Target, a bacterial SmpA/OmlA domain-containing lipoprotein: MKKSSLWAVILGGAALLASACAYRPTSVQGIEVTPAQIQEIRIGRTTGLELITLLGPPARMEKLNEDDRRLVYAWTEIRSLTLPGGYRAVGLYDKVERRAFEIVVKRDRVQSYRFMKP

Starting nanobody (VHH), numbered sequentially along the chain: DVQLQESGGGLVQAGGSLRLSCAASGSISNMDEIGWWRQAPGKEREFVARINKWFGIDLADSVKGRFTISIDSAENTLALQMNRLKPEDTAVYYCFAKTSTEYWGQGTQVTVSS

In silico complex, binder last:
Amino acid sequence: MKKSSLWAVILGGAALLASACAYRPTSVQGIEVTPAQIQEIRIGRTTGLELITLLGPPARMEKLNEDDRRLVYAWTEIRSLTLPGGYRAVGLYDKVERRAFEIVVKRDRVQSYRFMKP
Amino acid sequence: DVQLQESGGGLVQAGGSLRLSCAASGSISNMDEIGWWRQAPGKEREFVARINKWFGIDLADSVKGRFTISIDSAENTLALQMNRLKPEDTAVYYCFAKTSTEYWGQGTQVTVSS
């Protein structure tokens, strides 16, 4: 069984070596928080209304008190491995990564955010 | 007391686009909910789109995929981008904002011709 012959057939050059097993583009389940969106969040300034406009509804929202919330965005990234050949012995062998992003809002302003363990 | 003023209405052919703006005397980013409603002649005022700080963005089924609601914090305006307009979108469009009190604009006419 020769995985290397699969992506060698695809090659016209060295460009495909960076993705030797060639995981396909991700499939995302849930609402992802992207780096571009994170760049728009301003600590101490972004309000709850602005945050929801930017990110959409979180997967979880915890009321800390009347004016304070903890929001968690969670999503699953699925990368599929595709092998050419008459028999795709493993077929689509998916790589699953779970991601979570926490935002703490106090007095209707973003106080902090971080990636967290799902 | 927040005052709301709509602009950007007008006459457009079917399939065209318009962008409505709503200027506010107070900070719209601090509202609990902001949005757009519309009223066609002889009809009840109907929901179009809203941003709610707890529940997110919601659009009426009749405008999903065609209309986009957004905030410009720097200009302190609420916007409604209306694409692929249809004659049935003809109405007076009202800006709406809510805190403990509801605030309404005076409306702007949108007319979509065949």

The site centred on the target's helical stretch G48–T53, bordered by loop residues T47 and D108 and strand residues M61, R69 and R109. Nothing was tested at the bench, so all structures and binding effects here are model predictions.

At the start, the binder's I34 (CDR1), I51 (CDR2) and I71 (framework) gathered around target L49. Binder S29 and S73 hydrogen-bonded to target E50, and binder N30 to target R109. In CDR2, K53 paired with target D108, while W54 rested against target M61 and R69. Each step altered the template, meaning the best design up to then.

Step 1, K53S in CDR2, underperformed in silico. The lysine had lain along target G48 and L49 and formed a salt bridge with D108. Serine is short and uncharged, and the variant could not be placed with confidence, suggesting that this version of the loop relied on the lysine.

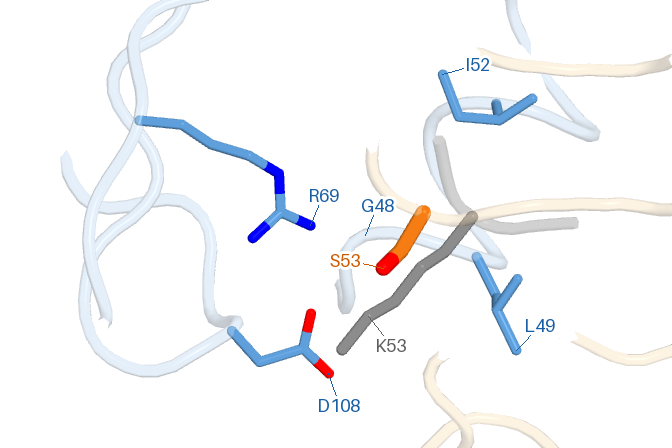
Binder change K53S near target G48, L49 and D108, with the old side chain gray, the new one orange and target residues blue. Dashes in these pictures mark polar contacts in a single prediction; the discussion ignores those that don't recur across predictions.

With I28L/N52G in step 2, the modelled interface deteriorated. I28 in CDR1 had only grazed target L49, and N52 in CDR2 had grazed L49 and I52. Such light contacts do not explain why no reliable pose emerged, though glycine may have loosened CDR2.

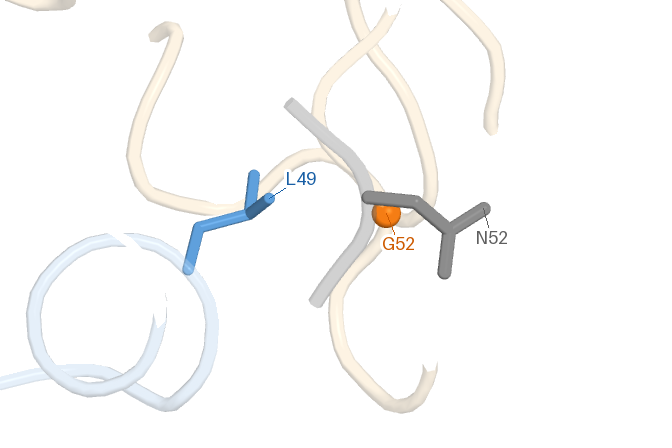
Binder change N52G beside target L49.

Step 3 made F55V in CDR2, and the modelled interface improved. Phenylalanine and valine both merely brushed target P57, so the contacts offer no explanation; the smaller side chain may have been easier to accommodate at the rim. This design became the template.

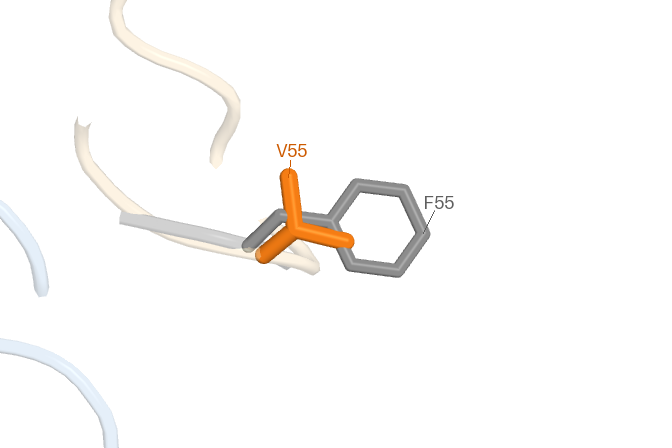
Binder change F55V, with no target residue close enough to be drawn.

I51M/K53S, step 4, underperformed badly in silico. The branched I51 had sat against target L49, and K53 had supplied the salt bridge to D108. With a flexible methionine and a short serine in their places, the binding mode was uncertain. K53S had already cost something alone, so methionine's share is unknown.

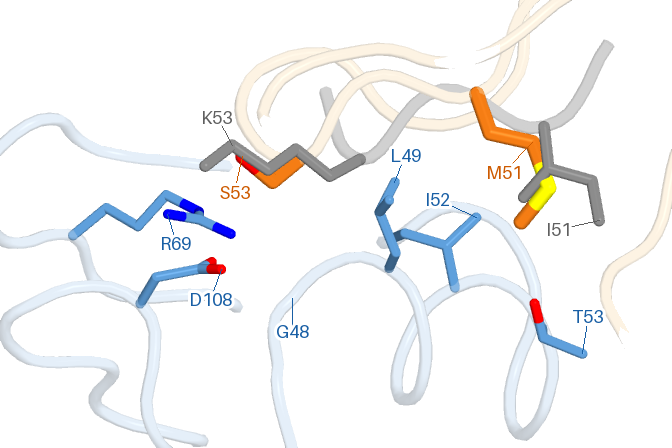
Binder changes I51M/K53S near target L49, I52, T53 and D108.

In step 5, K53S/W54Y made the modelled interface deteriorate sharply, leaving no dependable pose. Besides giving up the charge pair with target D108, it replaced the tryptophan lying against target M61 and R69. Tyrosine offers a smaller aromatic face, but its effect could not be separated from that of serine.

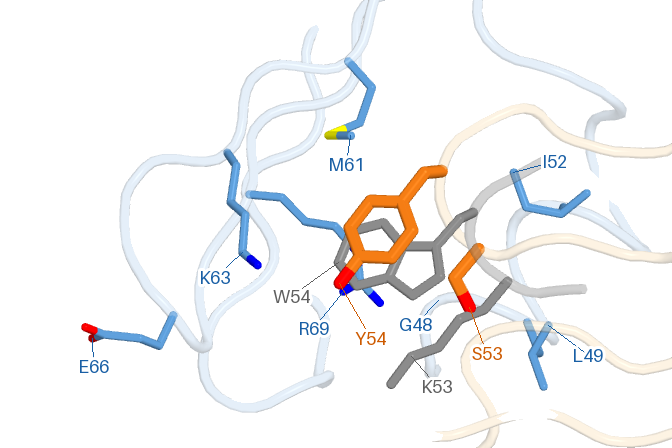
Binder changes K53S/W54Y near target G48, L49, M61 and R69.

Step 6, M31V/G56F, fell far below the template in silico. M31 in CDR1 had been in marginal contact with target L49, and G56 in CDR2 with target I52. The variant had no convincing placement. A phenyl ring may have crowded the target or disturbed a backbone shape that needed glycine, although valine could also have contributed.

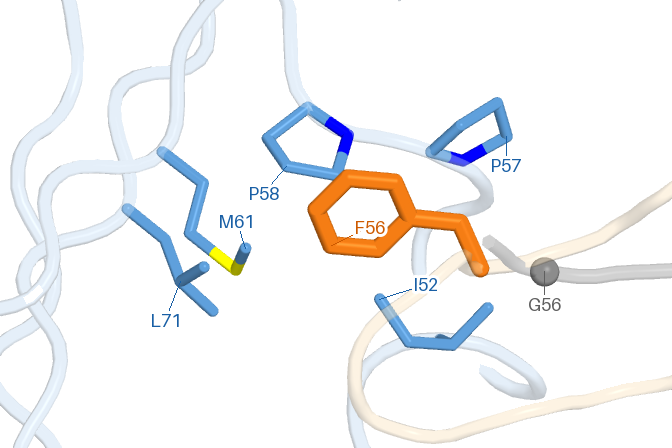
Binder change G56F near target I52, P57, P58 and M61.

The CDR1 pair S29G/D32G in step 7 left the modelled interface about as good as before. G29 lost serine's hydrogen bond and packing with target E50 but kept the backbone hydrogen bond to T47. Position 32 still just skimmed target L49. Neither side chain appeared essential, and the template was retained.

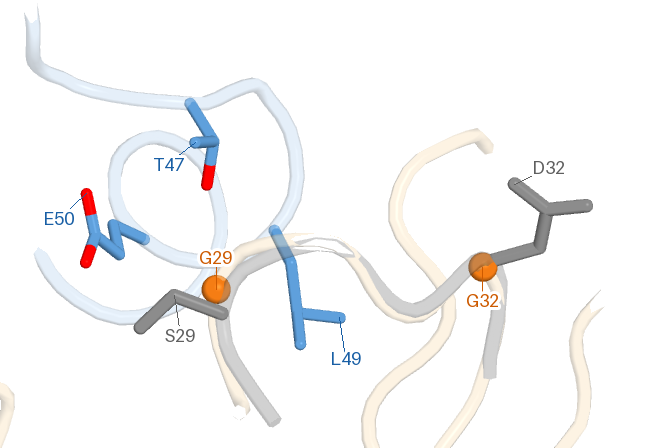
Binder changes S29G/D32G beside target T47, L49 and E50.

For K53Q/G56N, step 8, the modelled interface deteriorated severely. Glutamine keeps much of lysine's length but cannot form its salt bridge with target D108, and asparagine added a side chain where glycine had approached target I52. Either could account for the lack of a trustworthy pose.

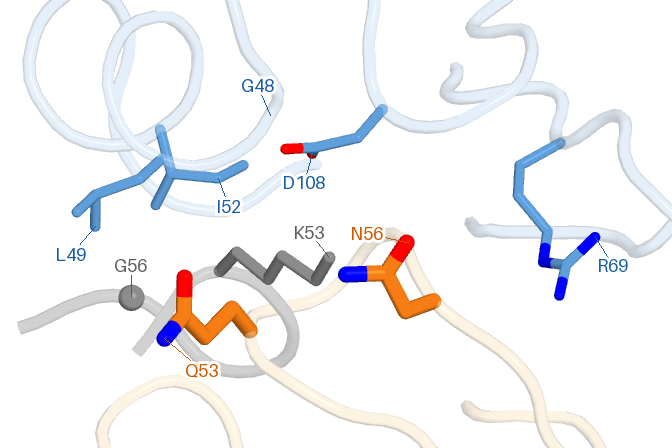
Binder changes K53Q/G56N near target L49, I52, R69 and D108.

Step 9 introduced S29I/W54D, which underperformed in silico and could not be positioned reliably. Isoleucine put a branched, oily group where serine had bonded to target T47 and E50. Aspartate removed the broad ring that had covered target M61 and R69, a plausible loss, though the two changes were not separated.

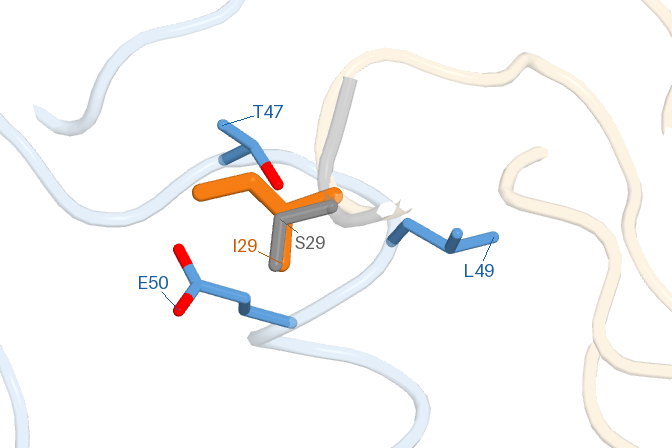
Binder change S29I beside target T47, L49 and E50.

K53S returned alone in step 10, now on the V55 template, and underperformed by a wide margin in silico. Lysine's contacts with target G48, L49 and D108 again gave way to an uncertain pose. Valine at 55 evidently did not make the lysine dispensable.

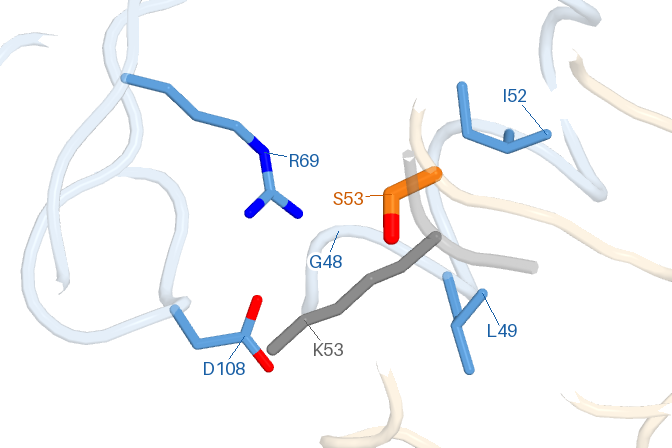
Binder change K53S near target G48, L49, R69 and D108.

S29A, step 11, performed about level with the template in silico and was not adopted. Alanine preserved the backbone hydrogen bond to target T47 and still leaned on E50, losing only the hydrogen bond to that glutamate. As in step 7, the serine hydroxyl seemed to add little.

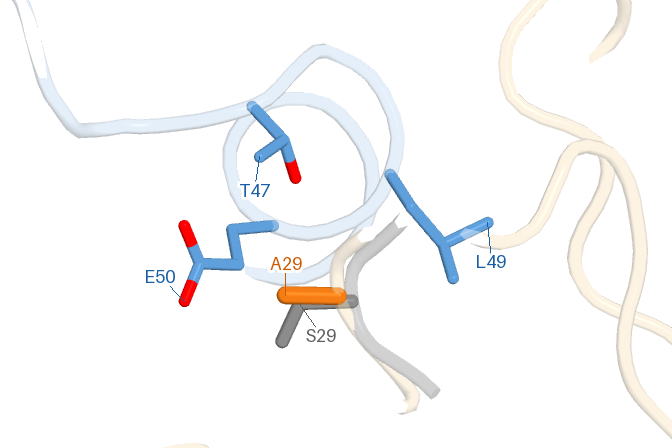
Binder change S29A beside target T47, L49 and E50.

Step 12 combined N52E/K53S, and the modelled interface improved greatly, making this the new template. E52 touched target L49 and I52 only lightly, as asparagine had. S53 stayed against target G48 and L49 without the salt bridge. Their neighbours gained contacts: binder I51 with target I52, and binder W54 with target T47 and G48.

The only difference from step 10 was N52E, so glutamate made the difference when serine occupied 53. Its own contacts do not show why. Perhaps the pair reshaped CDR2 and let the tryptophan settle closer to the start of the target helix.

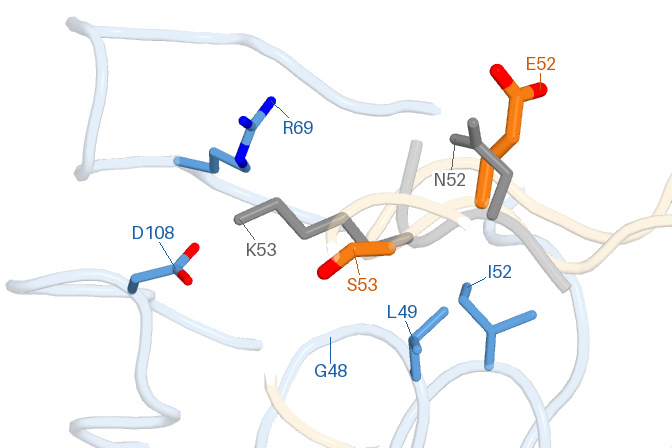
Binder changes N52E/K53S near target G48, L49, I52 and D108.

In step 13, S29G/S53K underperformed in silico. G29 kept the bond to target T47 but no longer rested on E50, while K53 restored the salt bridge to D108. Binder W54 left target T47 and L51 for M61, and binder I51 traded target I52 for T53. Since G29 had been tolerated in step 7, lysine is the likelier cause, possibly by displacing the tryptophan, but it was not tested alone here.

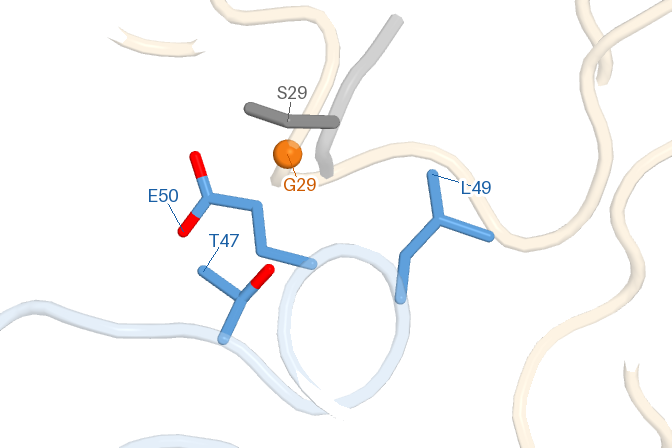
Binder change S29G beside target T47, L49 and E50.

The modelled interface deteriorated steeply with S29R/V55Y in step 14, and no credible pose remained. S29 had sat against target T47 and E50, and V55 at the fringe of target I52, P57, P58 and M61. Arginine might have paired with E50, but both replacements added bulk, and tyrosine brought back a ring where removing one had helped.

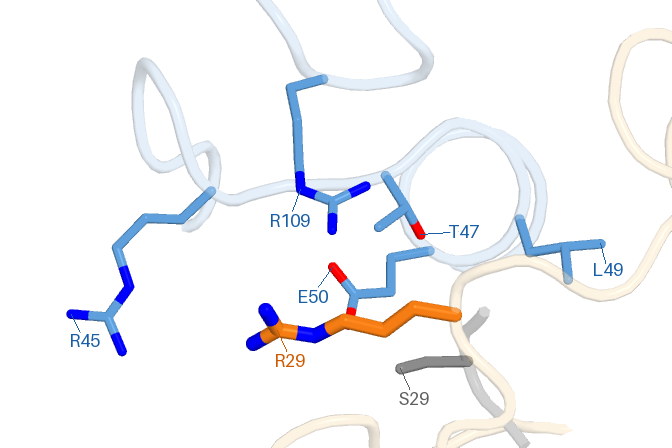
Binder change S29R near target R45, T47, E50 and R109.

Step 15, S29A/I34V in CDR1, outperformed the template in silico and replaced it. A29 maintained serine's contacts with target T47 and E50, and V34 lay against target L49 as isoleucine had, so the contacts leave the gain unexplained. The neutral result for S29A on an earlier template hints that the shorter valine fitted better, without establishing it.

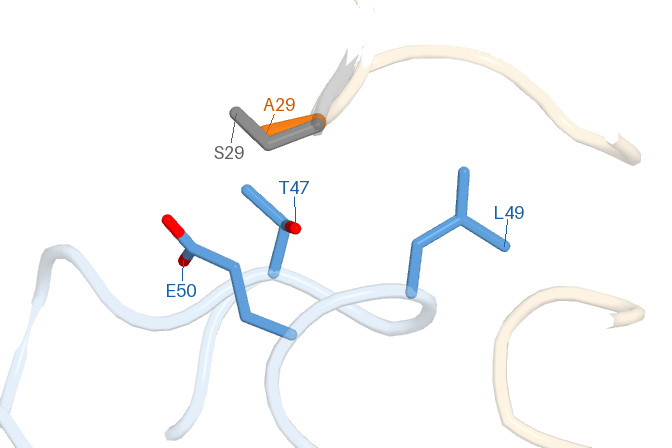
Binder change S29A beside target T47, L49 and E50.

S53Y/G56W in step 16 underperformed heavily in silico. S53 had fitted against target G48 and L49, and G56 had just reached target I52 and P57. Large rings at both positions may have held CDR2 away from the helix, although the variant's pose was too uncertain to confirm this.

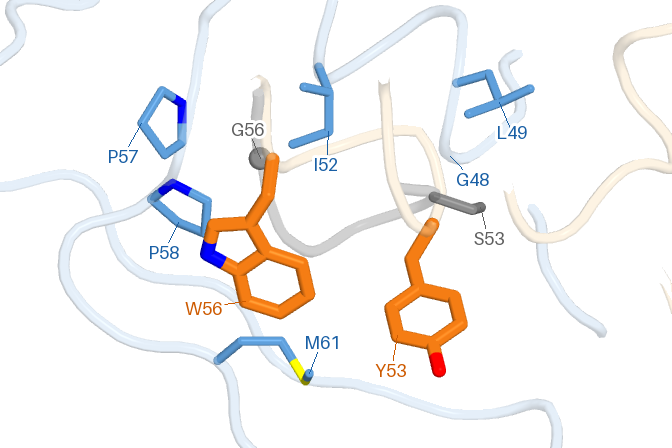
Binder changes S53Y/G56W laid onto the earlier design's pose, near target G48, L49, I52 and P57.

With A29Y/G56W in step 17, the modelled interface deteriorated drastically. Tyrosine replaced the small residue next to target T47 and E50, and tryptophan again replaced the glycine near I52 and P57. No pose could be trusted. Crowding at either spot is plausible, and the step did not distinguish them.

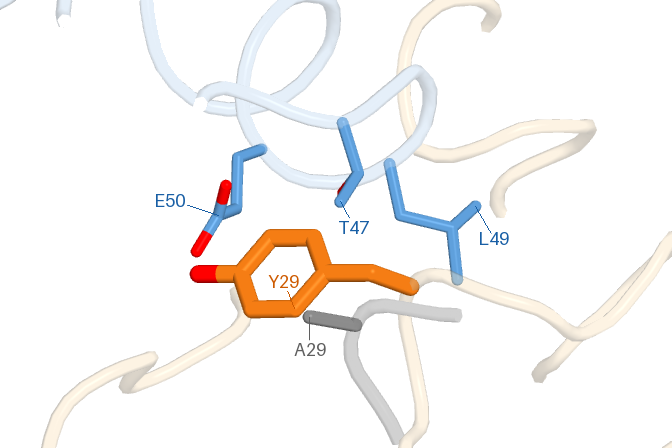
Binder change A29Y laid onto the earlier design's pose, beside target T47, L49 and E50.

The best design came from step 15 and carried S29A/I34V/N52E/K53S/F55V: DVQLQESGGGLVQAGGSLRLSCAASGSIANMDEVGWWRQAPGKEREFVARIESWVGIDLADSVKGRFTISIDSAENTLALQMNRLKPEDTAVYYCFAKTSTEYWGQGTQVTVSS

It far outperformed the starting nanobody in silico, and its interface was predicted with confidence.

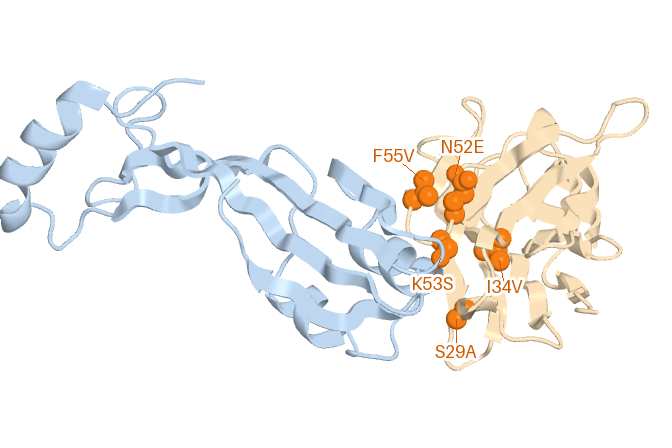
The whole final complex, with the target pale blue, the binder pale orange and side chains that differ from the start as orange spheres.

For this target, the predictions favored hydrophobic cover over the helix, with binder V34, I51 and I71 around target L49, and binder I51 and I57 on target I52. They also favored a large aromatic at binder position 54. In the best design, W54 nestled among target T47, G48, L51, R69, L71, V105 and D108–V110, and hydrogen-bonded to D108. Polar anchors ran from the backbone of binder residue 29 to target T47, from binder N30 to target R109, and from binder S73 to target E50.

Small residues were preferred around this core: alanine or serine at binder position 29, valine at 55 and glycine at 56. Serine at 53 was favored together with glutamate at 52, a pairing that did better than the lysine salt bridge to target D108. The predictions argued against removing that lysine while N52 remained, and against replacing W54 or adding bulk at 29, 53, 55 or 56, though the evidence on W54 and bulk came mostly from paired changes.